# Substitutions in a nanobody against an AraC-type domain

The target is an AraC-type arabinose-binding/dimerisation domain-containing protein from Dichelobacter nodosus, and the binder is a nanobody (VHH). Nothing here is measured at the bench: all structures and all changes in binding come from a model.

Target sequence: MQHYALDPNALLGGILAEDETQQIVQLALQKGNEIPPYCANAVILLIVFNGRAEIITQQEKYTAAQYDIIRLAANERHRISALEDNTLILAVKQFVAA

Starting nanobody: QVQLQESGGGLVQAGGSLRLSCAASGRTSGIKIMAWFRQTPGKEREFVAAIQLDLDIELYADSVKGRLTISRGNAKNTVSLQMNVLKPDDTAVYYCAAVEGLKSIEEAYWGQGTQVTVSS

Computed backbone of the complex, before any changes:
């Protein structure tokens, strides 16, 4: 068993865990911070623990708040814009087998 | 222990460009974020830009977006700040910061700062 704790005070965040099948990332953003357009060969879950963020894909835009879960398909290009200070997001990447 | 050395500051006319550089030395293996902050007298230190080195995620303050660019330097554990279309309001001491993975800015290593002065 491995366990991790989110740290809302971590700058930008970072990788909490990573192996051949998964990457788990904490994003800690302030209002106006943007994650530029990104995609991966992975299904991505974005879980908002605090604050609010706008998730923008090619097809739609969604404002995610605390406790929202956003599921992004493999290779779905997206960007993230924090709408509040102390926006804390957990990103879980499930890599698609080659 | 981590030491940071900034360089590239100076005097430049408005509309000009400067390139700042920061090199980290010492026990750098745990450093995952490098950032630039700036400070004018009588004000709090202001975030400018950061890069998360494992994820290649770059963040910018709204006030500098589109004019300033953070990037990795050619040397290991080096970052730079390309500053274009400089304005007098960009005059400040620019500080490099380095943060160990999942640590906060309060736990950052800081450089001595480099002065950037933008004249009319």

Numbering runs sequentially along each chain, not by an antibody scheme. All substitutions are in the nanobody.

The starting design sits with its three binding loops, the CDRs, around the target's stretch from N9 to L16, where a loop runs into a strand. In CDR1, I33 rests on the target's L11 and L12. CDR2 covers a largely nonpolar target surface that includes L12, I15, V25, L29 and I35. In CDR3, L102 lies over the target's G13, G14 and L16, while K103 makes a backbone hydrogen bond with the target's L11. Framework residue K65 adds a salt bridge to the target's E34.

Each mutant is made from, and compared with, the baseline: the best design so far.

## Q52I

Q52 in CDR2 only grazes the target's L12, G13 and G14. What happens when isoleucine replaces it?

Prediction: Modelled affinity falls sharply, and the baseline stays. The mutant cannot be placed reliably, so no contacts explain the loss. Isoleucine branches close to its backbone and may fit here less easily than flexible, polar glutamine.

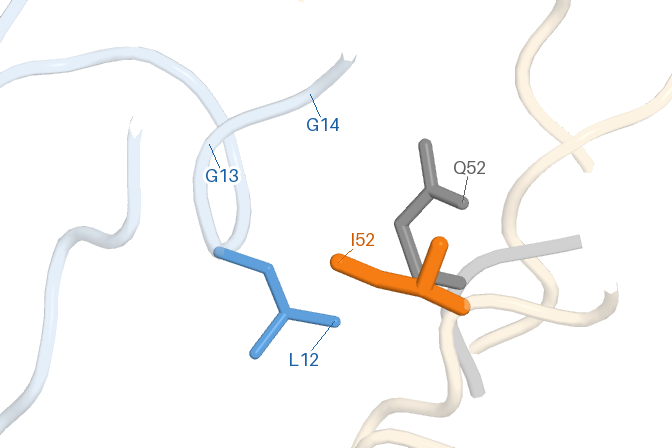
Q52I beside the target's L12, G13 and G14, with the old side chain gray, the new one orange and target residues blue. Only one of the repeated predictions is pictured each time, with dashes for its possible hydrogen bonds; the text counts only contacts that most of the models share.

## L102G

L102 in CDR3 covers the target's G13, G14 and L16. What follows from removing its side chain?

Prediction: The mutant is less likely to bind, by the model, and is dropped. Its position is uncertain, but glycine presumably leaves this patch uncovered and loosens the loop.

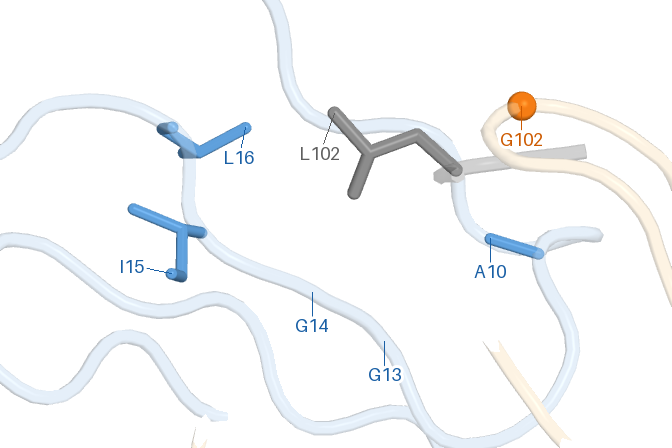
L102G near the target's A10 and G13 to L16.

## D54N

D54 in CDR2 leans on the target's I15. How does asparagine, similar in shape but neutral, compare?

Prediction: Computed affinity falls, no dependable complex emerges, and D54 stays. The charge may matter, perhaps to the loop's shape, though contact with a nonpolar isoleucine does not explain why.

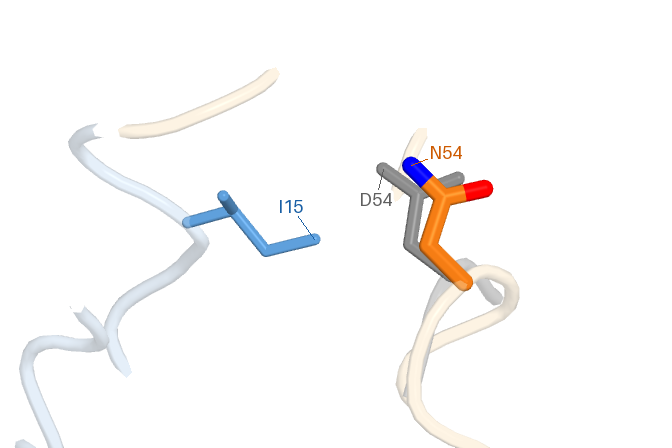
D54N beside the target's I15.

## A50M and K103F

A50 in CDR2 touches the target's L12, and K103 in CDR3 pairs backbones with the target's L11. What do two large nonpolar replacements do?

Prediction: Together they lower predicted affinity, and neither is kept. The binding geometry is unresolved. Methionine may crowd the target's L12, or losing lysine may be costly, but this mutant cannot separate the two.

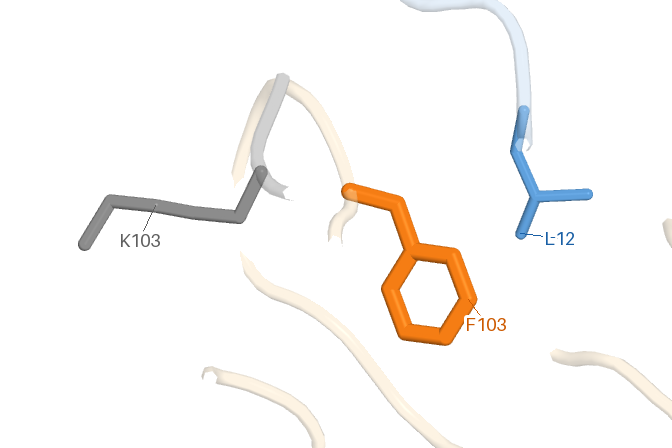
K103F with the target's L12.

## L102I

CDR3's L102 lies across the target's G13, G14 and L16. How does its isomer isoleucine fare?

Prediction: Modelled affinity is about unchanged, so the baseline stands. I102 covers the same residues, and the binder's Q52 now rests on the target's G14. The patch seems tolerant of where the side chain branches.

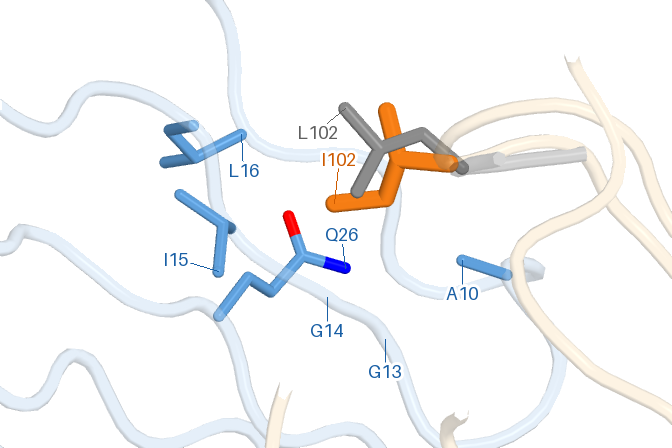
L102I among the target's A10, G13 to L16 and Q26.

## D54W

CDR2's small, acidic D54 contacts the target's I15. What if it becomes tryptophan?

Prediction: The model finds binding much less likely and settles on no clear arrangement. D54 is retained. Tryptophan removes the charge, as asparagine does, and its bulk may account for the larger loss.

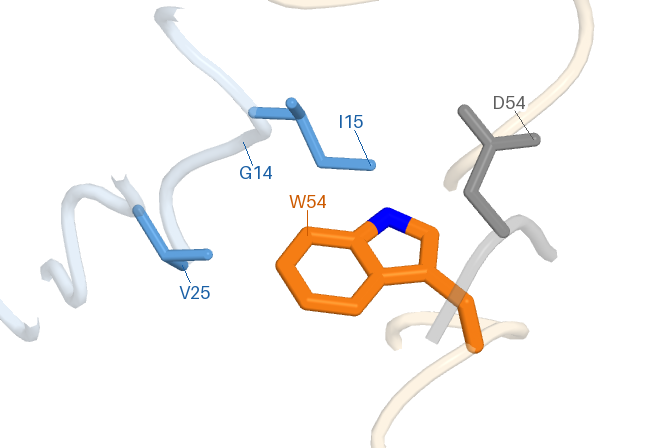
D54W near the target's G14, I15 and V25.

## L102H and K103D

In CDR3, L102 meets the target's G13, G14 and L16, and K103 bonds to the backbone of the target's L11. What is the effect of histidine and aspartate here?

Prediction: Expected affinity falls, and both substitutions are discarded. There is no trustworthy structure to inspect. A rigid polar ring may suit the patch poorly, the charge reversal may hurt, or both.

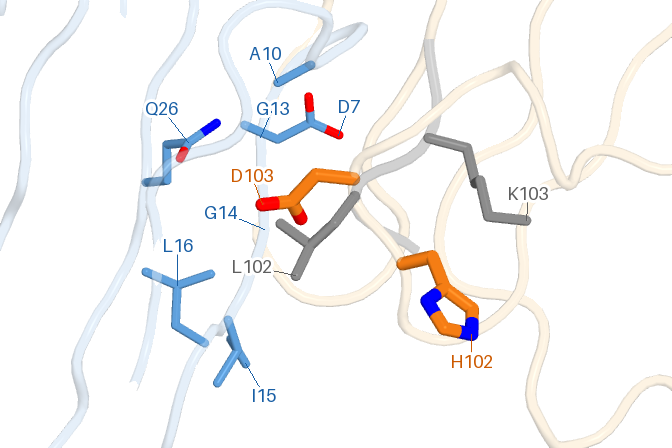
L102H and K103D with target residues including D7, G13, G14 and L16.

## L55F

L55 in CDR2 sits against the target's I15 and V25, both in strands. How does an aromatic side chain do on this nonpolar surface?

Prediction: Computed affinity drops steeply, and L55 remains. The mutant has no convincing placement. Both residues are hydrophobic, so the ring's size or shape is the likelier problem.

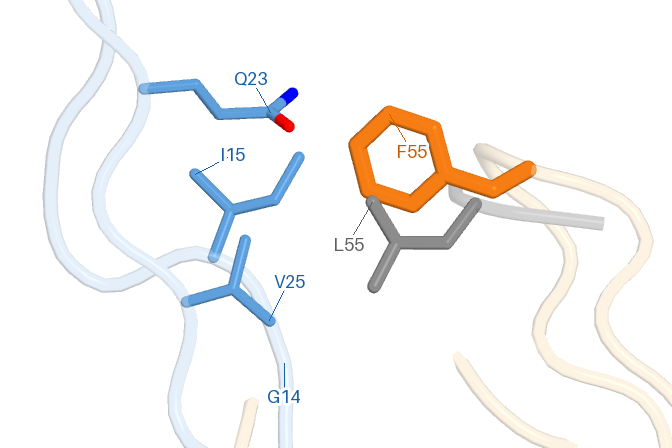
L55F, overlaid on the baseline's pose, with the target's G14, I15, Q23 and V25.

## L102V

CDR3's L102 spans the target's G13, G14 and L16. What changes with valine, one carbon smaller?

Prediction: By the model, the mutant is about as likely to bind as the baseline, which is kept. V102 reaches the same residues, suggesting that a short side chain can supply the cover that glycine cannot.

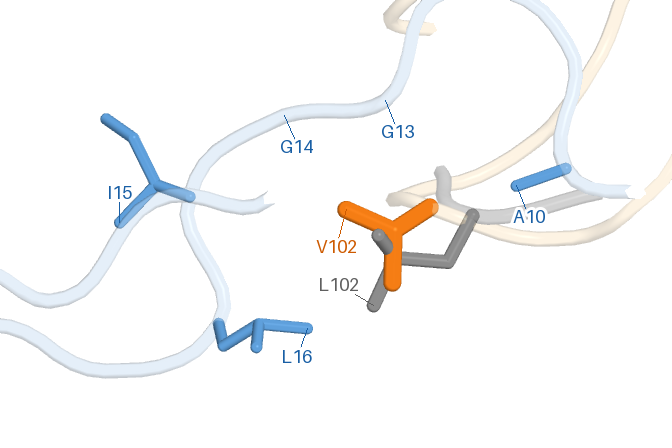
L102V beside the target's A10 and G13 to L16.

## K103L

K103 in CDR3 holds the target's L11 through a hydrogen bond between backbones. What does leucine do here, as a single substitution?

Prediction: Binding becomes less likely in the model, with no well-defined complex, and K103 stays. Leucine could make the same backbone bond, so that contact does not explain the result. Lysine's charge or preference for water may help, which would also fit the double mutants containing K103F and K103D.

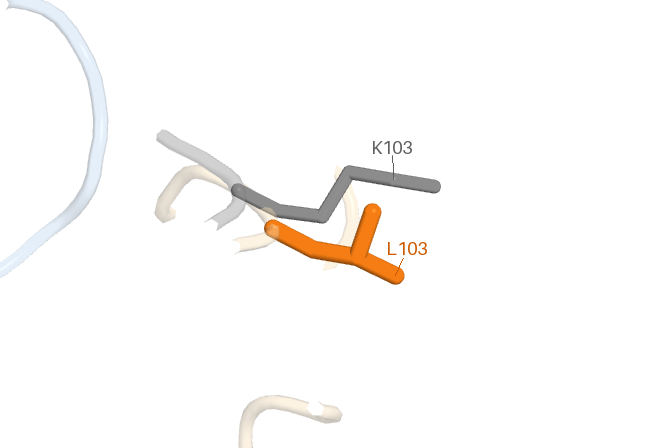
K103L, with no target residue near enough to be drawn.

## I33Q

I33 in CDR1 rests on the target's L11 and L12. What happens when polar glutamine faces these leucines?

Prediction: Modelled affinity rises, and this mutant becomes the baseline. Q33 still touches the target's L11 and now hydrogen-bonds to the backbone of its L12 and G13. Elsewhere, the binder's Q52 meets the target's G14, and the binder's Y60 gains a backbone hydrogen bond with the target's N33. The gain probably arises because even a leucine-rich loop exposes polar backbone groups, which an amide can satisfy and isoleucine cannot.

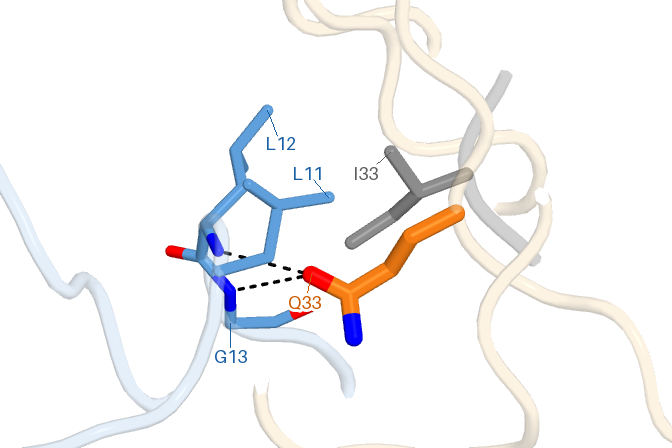
I33Q against the target's L11, L12 and G13.

## Q52Y

In the new baseline, CDR2's Q52 contacts the target's L12 and G14. How does tyrosine compare?

Prediction: The mutant is far less likely to bind, by the model, and is set aside. Its orientation is uncertain. With isoleucine also disfavored, the site may need a slim polar side chain.

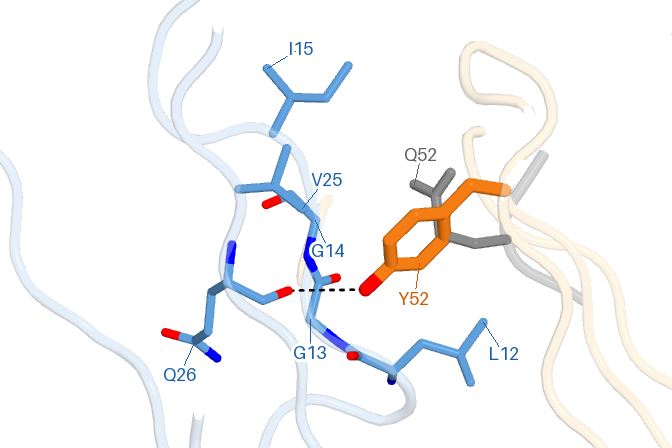
Q52Y near the target's L12 to I15, V25 and Q26.

## L102R

CDR3's L102 still lies on the target's G13, G14 and L16. What does long, positively charged arginine do?

Prediction: Computed affinity rises greatly, and L102R joins I33Q in the baseline. R102 keeps leucine's contacts, forms a salt bridge with the target's D7 and hydrogen-bonds to the backbone of the target's I15. Its hydrocarbon stem plausibly stands in for leucine while its tip reaches polar partners.

Other shifts may contribute. The binder's F47, I57 and E58 gain contact with the target's N33, L27 and P36, respectively. Meanwhile the binder's I57 leaves the target's L12, and its Y60 loses the bond to the target's N33.

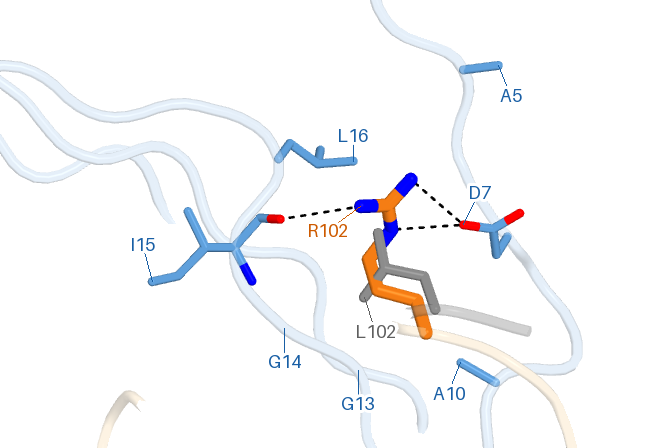
L102R with the target's A5, D7, A10 and G13 to L16.

## Q33R and R102L

CDR1's Q33 touches the target's L11 and bonds to its backbone at L12 and G13. CDR3's R102 engages the target's D7 and G13 to L16. What if arginine goes to position 33 and leucine returns to 102?

Prediction: There is a large fall in modelled affinity and no reliable complex, so the baseline holds. R102L undoes a favorable substitution, and R33 may be too long to reproduce glutamine's hydrogen bonds, though its own effect is not isolated.

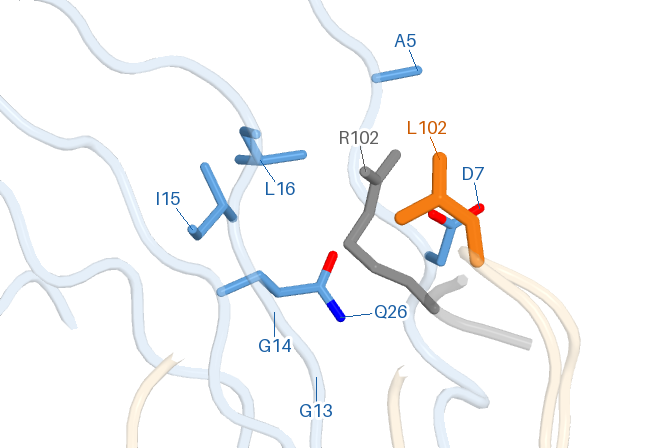
R102L, overlaid on the baseline's pose, with target residues including D7 and G13 to L16.

## L59M and S104G

L59 in CDR2 contacts the target's L12, L29, N33 and E34, while S104 in CDR3 touches the target's N9. How do methionine and glycine fare together?

Prediction: This mutant is more likely to bind, by the model, and both substitutions enter the baseline. M59 trades the target's E34 for its I35 and keeps the other contacts. G104 only skims the target's N9, A10 and L11. The binder's R102 loses contact with the target's G13, and its polar bonds are not evident in this structure. Flexible methionine may fit the nonpolar surface better, or glycine may relax CDR3, but neither can be credited alone.

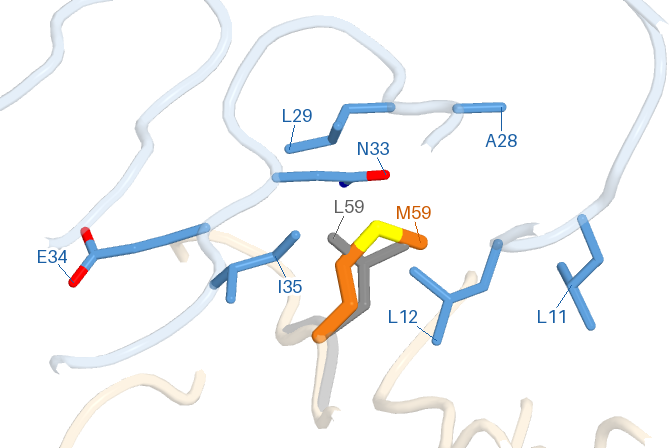
L59M among target residues including L12, L29, N33, E34 and I35.

## R102P

CDR3's R102 now rests on the target's G14 and L16. What happens with proline?

Prediction: Expected affinity falls a long way, and R102 is kept. P102 touches the target's G13, G14 and L16, and the binder's D54 gains contact with the target's I15. However, the binder's F47, I57 and E58 lose the target's N33, L27 and P36. Proline lacks arginine's reach and charge, and its constrained backbone may shift how the whole nanobody sits.

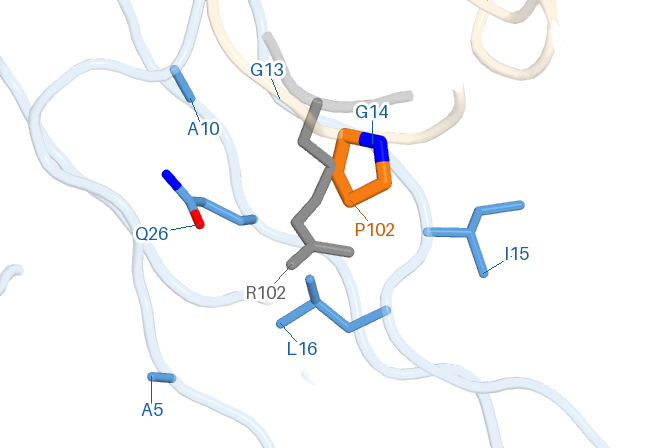
R102P near the target's A5, A10, G13 to L16 and Q26.

## The resulting design

The best design carries I33Q, L59M, L102R and S104G. Its predicted affinity is far above that of the start, and its interface is modelled with confidence.

Final sequence: QVQLQESGGGLVQAGGSLRLSCAASGRTSGIKQMAWFRQTPGKEREFVAAIQLDLDIEMYADSVKGRLTISRGNAKNTVSLQMNVLKPDDTAVYYCAAVEGRKGIEEAYWGQGTQVTVSS

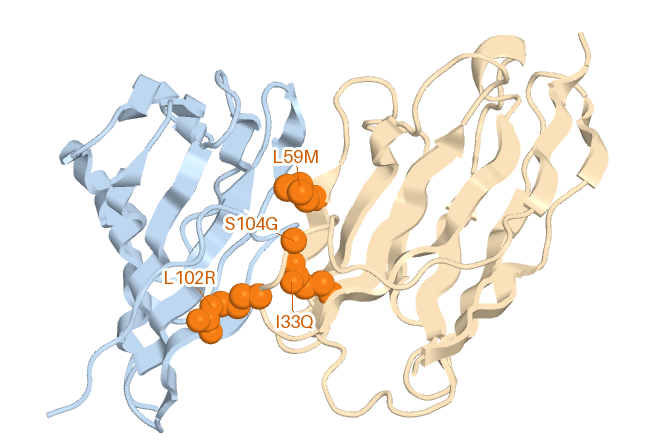
The whole final complex, with the target pale blue, the binder pale orange and side chains that differ from the start as orange spheres.

## What this target wants from a binder

The predictions favor a binder that surrounds the target's L11 and L12 with nonpolar contacts while hydrogen-bonding to the nearby backbone. The binder's F37, F47, A50 and I105 provide packing, glutamine at 33 bonds through its amide, and K103 bonds through its backbone.

At binder position 102, the model prefers a side chain that covers the target's G14 and L16. Leucine, isoleucine and valine are roughly equivalent, and arginine does much better, although its salt bridge to the target's D7 does not appear in every structure.

In CDR2, aliphatic side chains at 55, 57 and 59 match the target's I15, V25, L27, L29 and I35, with M59 supported only in combination with G104. The framework extends the interface: Y60 and D62 pair backbones with the target's E34 and G32, and K65 forms a salt bridge with that E34.

The predictions also favor keeping the binder's Q52, D54 and K103, although their contacts say little about why. They argue against large aromatic rings at 52, 54 and 55, isoleucine at 52, asparagine at 54, leucine at 103, and glycine or proline at 102.